# Reshaping an antibody Fv against dodecin

Dodecin is a small flavin-binding protein that assembles into twelve-subunit shells. The site in question is one face of a helix, together with the loop that follows it.

The target sequence: MPEGSVARVTEISARSDTSFEDAVKTGLARAEETLRGVKSAWIKEQSVDVDQGGIVAYRVNMLVTFVLE

The starting antibody Fv, heavy and light variable domains: VH: QVQLVQSGAEVKKPGASVKVSCKAFGYTFTEYFIHWVRQAPGQGLEWVGWIFIRLDVIKYAQKFQGRVTMTRDTSISTAYMELSRLRSDDTAVYYCARMRPLDNSEDEDVWGQGTMVTVSS VL: DIQMTQSPSSVSASVGDRVTIACRASQDISNRLNWYQQRPGKAPQLLIYAADNLDSGVPSRFSGSGSGTDFTLTINSLQPEDFATYYCQQRDFNSSTFGGGTKLEIK

A model of the two together, with the target as the first chain:
Amino acid sequence: MPEGSVARVTEISARSDTSFEDAVKTGLARAEETLRGVKSAWIKEQSVDVDQGGIVAYRVNMLVTFVLE
Amino acid sequence: QVQLVQSGAEVKKPGASVKVSCKAFGYTFTEYFIHWVRQAPGQGLEWVGWIFIRLDVIKYAQKFQGRVTMTRDTSISTAYMELSRLRSDDTAVYYCARMRPLDNSEDEDVWGQGTMVTVSS
Amino acid sequence: DIQMTQSPSSVSASVGDRVTIACRASQDISNRLNWYQQRPGKAPQLLIYAADNLDSGVPSRFSGSGSGTDFTLTINSLQPEDFATYYCQQRDFNSSTFGGGTKLEIK
């Protein structure tokens, strides 16, 4: 972050049927749709959905940081 | 001054593939979504999918899943849509668009001029 | 996918009339609905975003209303330049769907 700048932090929840990486990217794309200027995300927690012994979904909750101008 | 310029018209045979390009001007290409929308002659608008350029995140309409591929080349600010296993009912004008975000941002809705793709035997 | 049912498919009206076009979503889409105008041979142009917000430069005779599943575009005091086809579009993050369109013919 530039010195003296202000940032906003927003919590986003996302899921993917493919991977945690895809869930993170999807969550960041959704965040960008509402507030441009995403700079970083802190991964708060990760989980998976299991059905019949297999992973059927990847979930992530993250804190997304935006730089305010 | 924001502009999307699409590749020229194409004539294809059934079973072939087509790749339409969409070059962006006047804005930071990587910061936006590009949508693809088609319109068969005399018919309505049909959403094909979108790609978020910076992260290569993609969603396709269910109807096109398995036949469409969206890509981009950030070095030349160009998005692509490729449709495979073409049928006569794929004949349409294909548009790319940088659609206004859902929030109250000041970003404008910008559409390319359209690319006519004709599929005939 | 979310289905969008638009009615009527066409309407014929005179200059000065009030015209109302309806759009229904197959599930709750909150306010994530846009209205587009398309003139023959041209790309669509955004009129209304988020159900009821006019896009920049759009005349005030256009208005949008609705939330959830039922949405309406209203044109007050129809003008000759309003001859066009109108589409609703839902903007879910995972997909976007257009209604079937309404062709507005001016007498």

Numbering runs sequentially along each chain and follows no antibody scheme. On dodecin, the helical part of the site spans Lys25 to Thr34, and the loop supplies Leu35, Arg36 and Val38. Nothing here has been measured: the structures and the binding outcomes are all computed predictions. Each mutant is made from, and compared with, the best design so far, called the reference.

## The heavy-chain and light-chain loops

When it comes to heavy-chain aspartate 107 to glutamate, predicted binding stays about where it was. Glu107 forms a salt bridge with dodecin's Arg36, but the starting design cannot be placed reliably on the target, so there are no old contacts to compare. The bridge brings no clear advantage, and the reference keeps its aspartate.

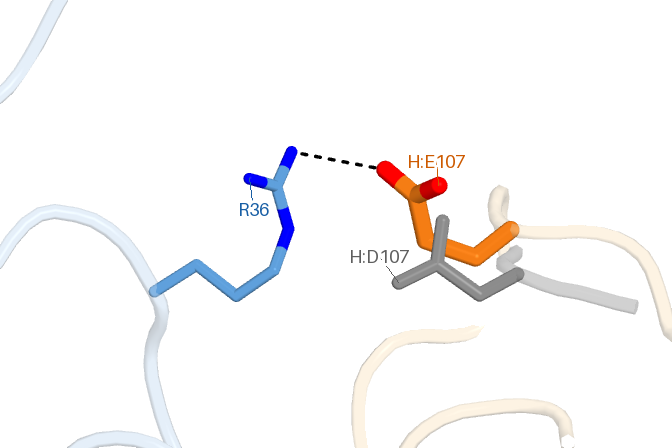
Heavy-chain aspartate 107 to glutamate beside target Arg36, with the old side chain gray, the new one orange and the target blue. Here and below, any dashes link polar atoms that lie close in one sampled model; the discussion ignores those that don't recur across predictions.

The binder is next changed from phenylalanine to alanine at heavy-chain position 33, and what follows is weaker predicted binding. Alanine removes an aromatic ring and the packing surface it offers. That is a plausible cause, though neither version gives a trustworthy complex in which to check it.

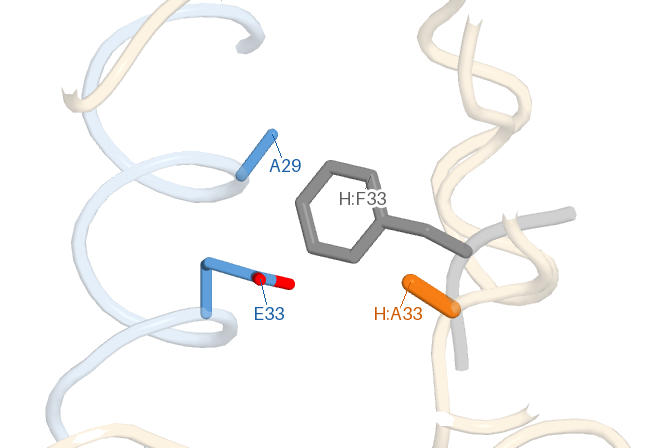
Heavy-chain phenylalanine 33 to alanine, with target Ala29 and Glu33.

Introduced into the light chain, phenylalanine 93 to valine gives a lower predicted affinity. Again the placement is uncertain before and after. Valine is still hydrophobic, so the loss may reflect the size or flat shape of the missing ring.

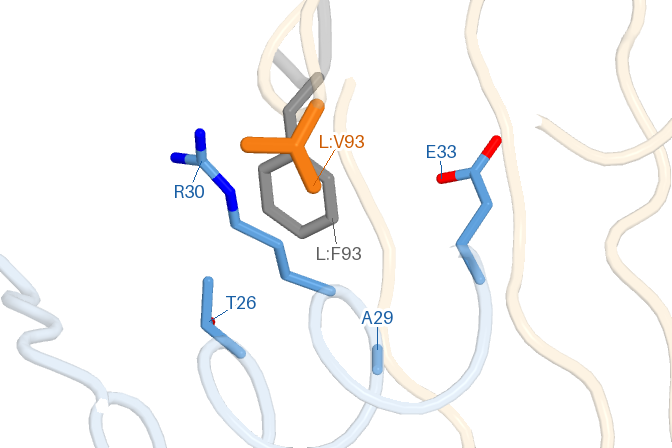
Light-chain phenylalanine 93 to valine, with target Thr26, Ala29, Arg30 and Glu33.

## Along the target helix

With heavy-chain proline 101 to lysine, predicted binding gets better. The complex now has a credible pose, in which this CDR-H3 lysine makes a salt bridge with target Glu32 and a hydrogen bond to its backbone. A positive charge suits the C-terminal end of this helix, with its acidic side chains and exposed carbonyls, and removing proline may also let the loop adjust. This mutant becomes the reference.

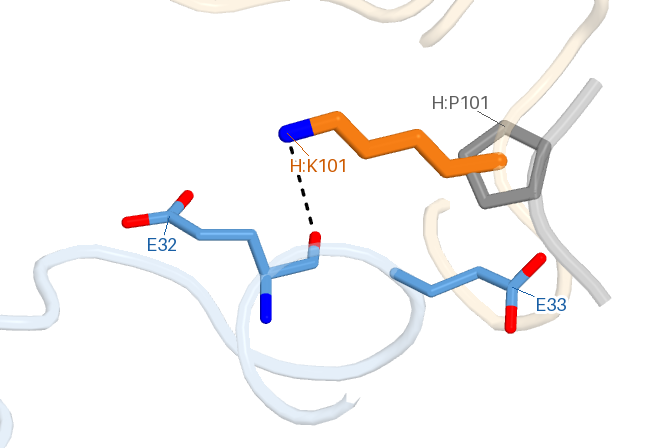
Heavy-chain proline 101 to lysine, with target Glu32 and Glu33.

Changing heavy-chain valine 57 to asparagine brings a large impairment in predicted binding. In the reference, this CDR-H2 valine rests against target Lys25 and Ala29; with asparagine, the Fv no longer finds a convincing position. Alanine's methyl group and lysine's aliphatic stem offer a nonpolar surface, which probably suits a polar amide poorly.

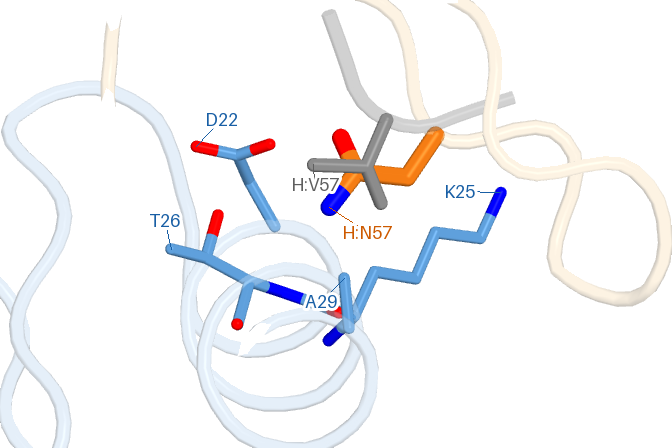
Heavy-chain valine 57 to asparagine, with target Asp22, Lys25, Thr26 and Ala29.

## CDR-H3 and the loop beyond the helix

Introduced into the heavy chain, asparagine 104 to aspartate improves the predicted affinity. The asparagine hydrogen-bonds to target Arg36. The aspartate makes a salt bridge with that arginine, hydrogen-bonds to its backbone and lies against both it and target Leu35. Nearby, heavy-chain Lys101 gains contact with the same pair, and heavy-chain Asp103 trades packing against target Thr34 for a main-chain hydrogen bond. Heavy-chain Arg54 loses its salt bridge to target Glu32. The likely benefit is a complementary charge added with almost no change of shape, and Asp104 joins Lys101 in the reference.

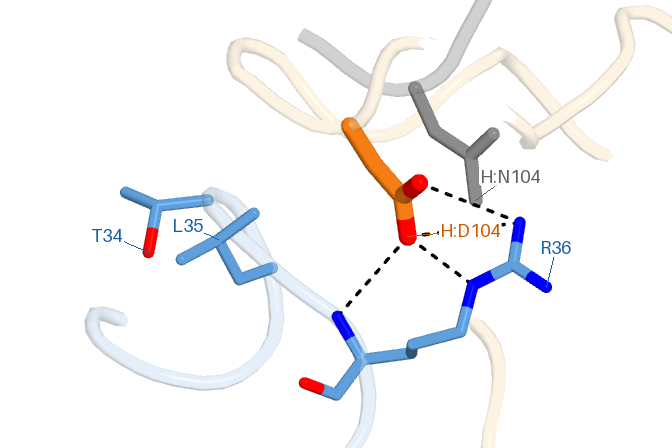
Heavy-chain asparagine 104 to aspartate, with target Thr34, Leu35 and Arg36.

When heavy-chain leucine 102 goes to asparagine and aspartate 103 to leucine, predicted binding gets worse. Leu102 lies against target Glu33 and shares a main-chain hydrogen bond with it, whereas Asn102 only grazes it. Leu103 reaches target Leu35 but lacks the aspartate's main-chain bond to Thr34. Elsewhere in the heavy chain, Arg54 regains its salt bridge, while Leu55 and Lys101 lose some packing. The new side chains seem to disturb how the two backbones meet, though neither mutation can be blamed alone.

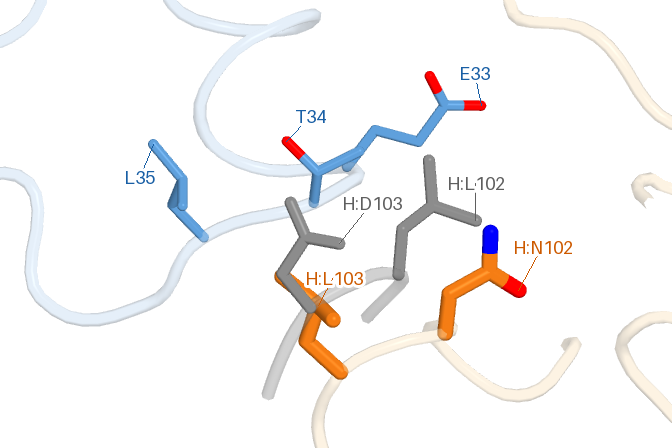
Heavy-chain leucine 102 to asparagine and aspartate 103 to leucine, with target Glu33, Thr34 and Leu35.

The next mutant combines heavy-chain phenylalanine 33 to leucine with lysine 101 to arginine, and predicted binding falls sharply. Phe33, in CDR-H1, spans target Ala29, Glu32 and Glu33, while leucine reaches only Glu33. Arg101 keeps the lysine's bonds to target Glu32 and touches more of the site, but brings its positive charge close to target Arg36. Heavy-chain Leu102 also loses its hold on Glu33. Reduced packing and charge repulsion could both contribute, and this pair does not separate them.

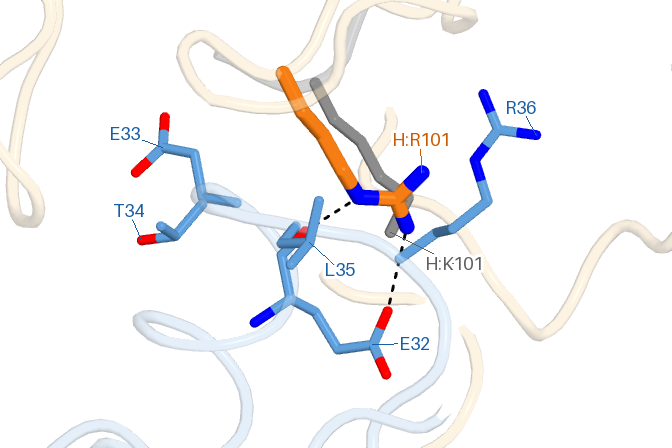
Heavy-chain lysine 101 to arginine, with target Glu32 through Arg36.

## CDR-H2 and CDR-H3

Introduced into the heavy chain, leucine 55 to valine gives a much lower predicted affinity. Leucine contacts target Lys25 and Leu28, and the shorter valine keeps only Lys25. Added packing between heavy-chain Asp103 and target Thr34 does not compensate. Since both side chains are hydrophobic, the inference is that this position needs the reach to meet Leu28.

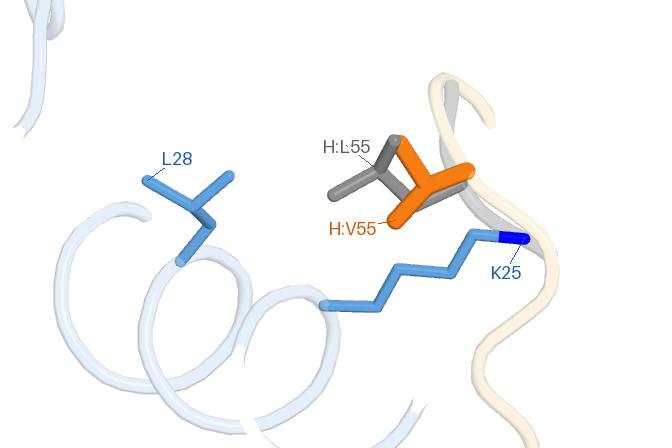
Heavy-chain leucine 55 to valine, with target Lys25 and Leu28.

As for heavy-chain phenylalanine 52 to tyrosine, predicted binding is essentially unchanged. Either ring sits against target Ala29 and Glu32, and the added hydroxyl is accommodated without making a new contact. The reference keeps phenylalanine.

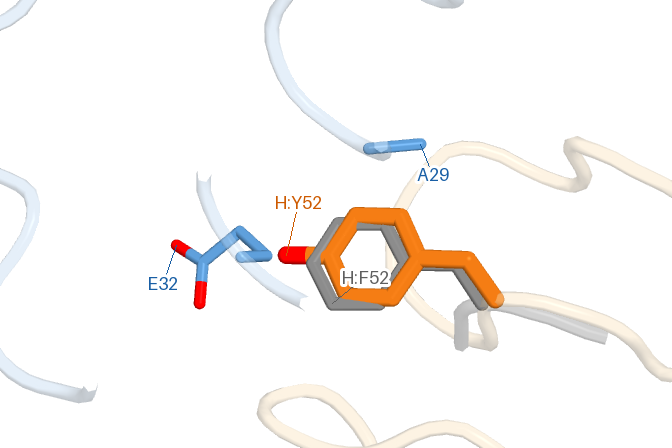
Heavy-chain phenylalanine 52 to tyrosine, with target Ala29 and Glu32.

The binder is then changed by heavy-chain phenylalanine 52 to leucine and aspartate 103 to tryptophan. What follows is a severe drop in predicted binding. The reference has the ring of Phe52 on the helix and the backbone of Asp103 bonded to target Thr34, but the mutant has no dependable pose. The lost ring or the bulky indole could be responsible, and there are no reliable contacts to decide between them.

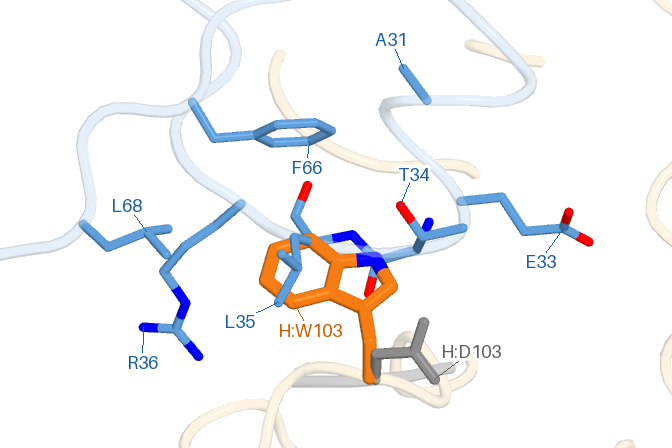
Heavy-chain aspartate 103 to tryptophan, laid onto the reference pose, with target Ala31, Glu33 through Arg36, Phe66 and Leu68.

Introduced together, heavy-chain phenylalanine 52 to tyrosine and glutamate 106 to glycine compromise the predicted affinity. Tyr52 keeps the ring's contacts. Glu106, however, has a backbone hydrogen bond to target Arg36, and glycine makes no lasting contact. Other heavy-chain contacts shift too: Lys101 and Asp103 gain packing, but Leu102 lets go of target Glu33 and Asp104 of target Leu35. Because the tyrosine alone is neutral, the glycine is the likelier cause, perhaps by loosening CDR-H3.

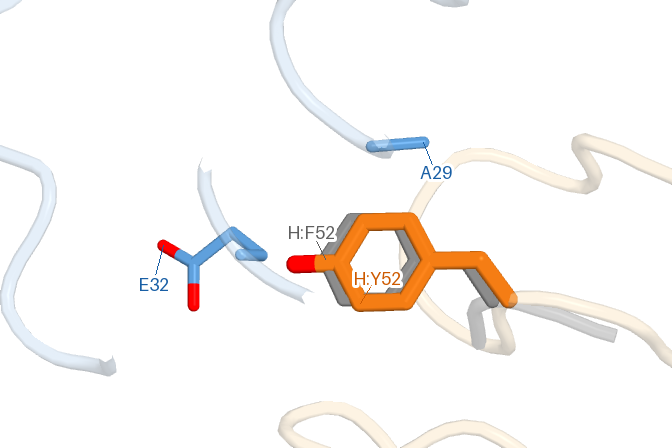
Heavy-chain phenylalanine 52 to tyrosine in this double mutant, with target Ala29 and Glu32.

## CDR-L1, CDR-H1 and CDR-H2

With light-chain arginine 32 to lysine, predicted binding gets worse. The arginine has no persistent contact with dodecin, whereas the lysine comes near the like charge of target Arg30. Heavy-chain Asp104 also loses its packing on the target loop and its hydrogen bond to the Arg36 backbone, although heavy-chain Arg54 recovers its salt bridge. Repulsion or an indirect shift of CDR-H3 may explain the cost of so conservative a mutation.

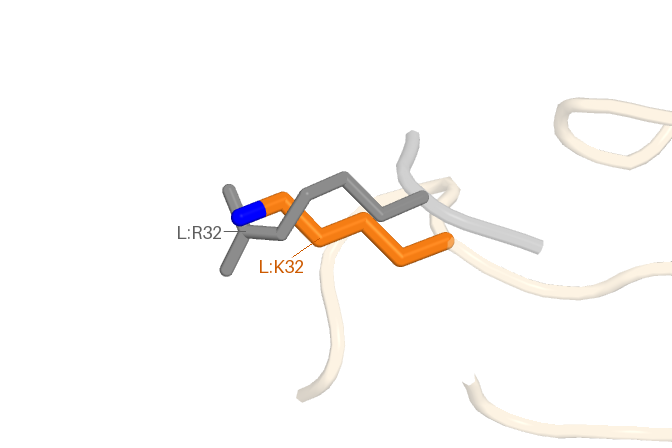
Light-chain arginine 32 to lysine, with no target residue close enough to be drawn.

Changing heavy-chain glutamate 31 to proline along with phenylalanine 52 to tyrosine enhances predicted binding. Glu31 hardly reaches target Glu32, while proline settles against it. Tyr52 now hydrogen-bonds to that glutamate and extends its packing to target Leu28. Target Glu32 also gains a salt bridge from heavy-chain Arg54, while losing the one from heavy-chain Lys101 and its contact with heavy-chain Phe33.

Tyrosine alone makes no real difference, so the proline appears necessary for the gain, perhaps because it removes a negative charge beside Glu32 or stiffens CDR-H1. Whether it would help without the tyrosine is untested. Both mutations pass into the reference.

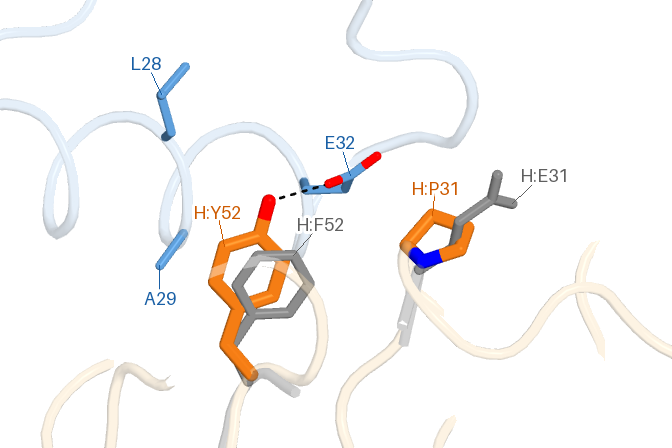
Heavy-chain glutamate 31 to proline and phenylalanine 52 to tyrosine, with target Leu28, Ala29 and Glu32.

Introduced into the light chain, serine 30 to glycine leaves the predicted affinity about the same. Neither residue engages dodecin consistently, which fits the lack of effect, and the serine stays.

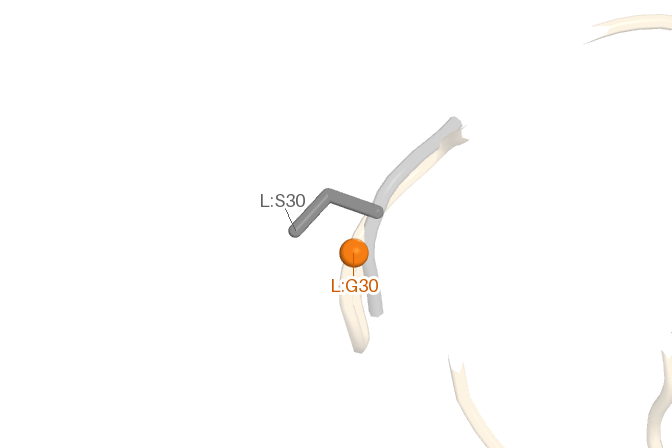
Light-chain serine 30 to glycine, with no target residue close enough to be drawn.

## The interface as a whole

The best design carries four heavy-chain mutations: glutamate 31 to proline, phenylalanine 52 to tyrosine, proline 101 to lysine and asparagine 104 to aspartate. It is predicted to bind far better than the starting Fv, though confidence in the modelled interface is only moderate.

Its sequence: VH: QVQLVQSGAEVKKPGASVKVSCKAFGYTFTPYFIHWVRQAPGQGLEWVGWIYIRLDVIKYAQKFQGRVTMTRDTSISTAYMELSRLRSDDTAVYYCARMRKLDDSEDEDVWGQGTMVTVSS VL: DIQMTQSPSSVSASVGDRVTIACRASQDISNRLNWYQQRPGKAPQLLIYAADNLDSGVPSRFSGSGSGTDFTLTINSLQPEDFATYYCQQRDFNSSTFGGGTKLEIK

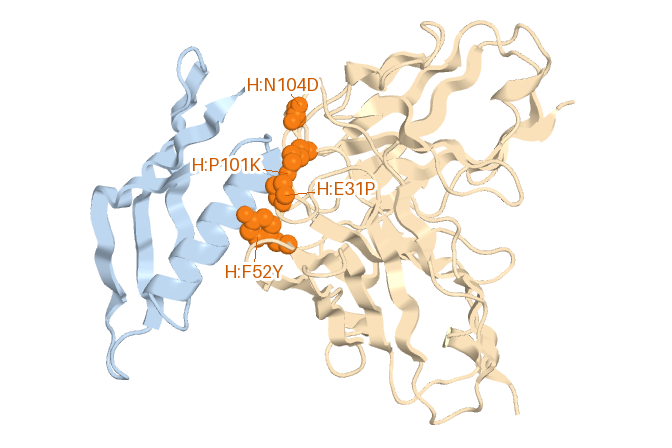
The whole final complex, with dodecin pale blue, the Fv pale orange and the side chains that differ from the start as orange spheres.

Along dodecin's helix, the predictions favor nonpolar side chains with enough reach. Heavy-chain Leu55 and Val57 together cover target Lys25, Leu28 and Ala29, while aromatic rings at heavy-chain positions 33 and 52 and light-chain position 93 gather around Ala29. Next to target Glu32, they favor heavy-chain Pro31 paired with Tyr52, and a lysine at heavy-chain position 101 that bonds to the target backbone. The salt bridge from heavy-chain Arg54 appears in both better and worse mutants, so it is a poor guide by itself.

Where the helix gives way to the loop, the predictions favor an aspartate at heavy-chain position 104 facing target Arg36. They also favor keeping heavy-chain Leu102 and Asp103, whose backbones pair with target Glu33 and Thr34, and heavy-chain Glu106, which ends up in its own salt bridge with Arg36. The changes to avoid, on the same evidence, are shrinking the hydrophobic residues on the helix, putting a polar amide at heavy-chain position 57, disturbing the CDR-H3 backbone and, more tentatively, bringing positive charge close to target Arg30 or Arg36.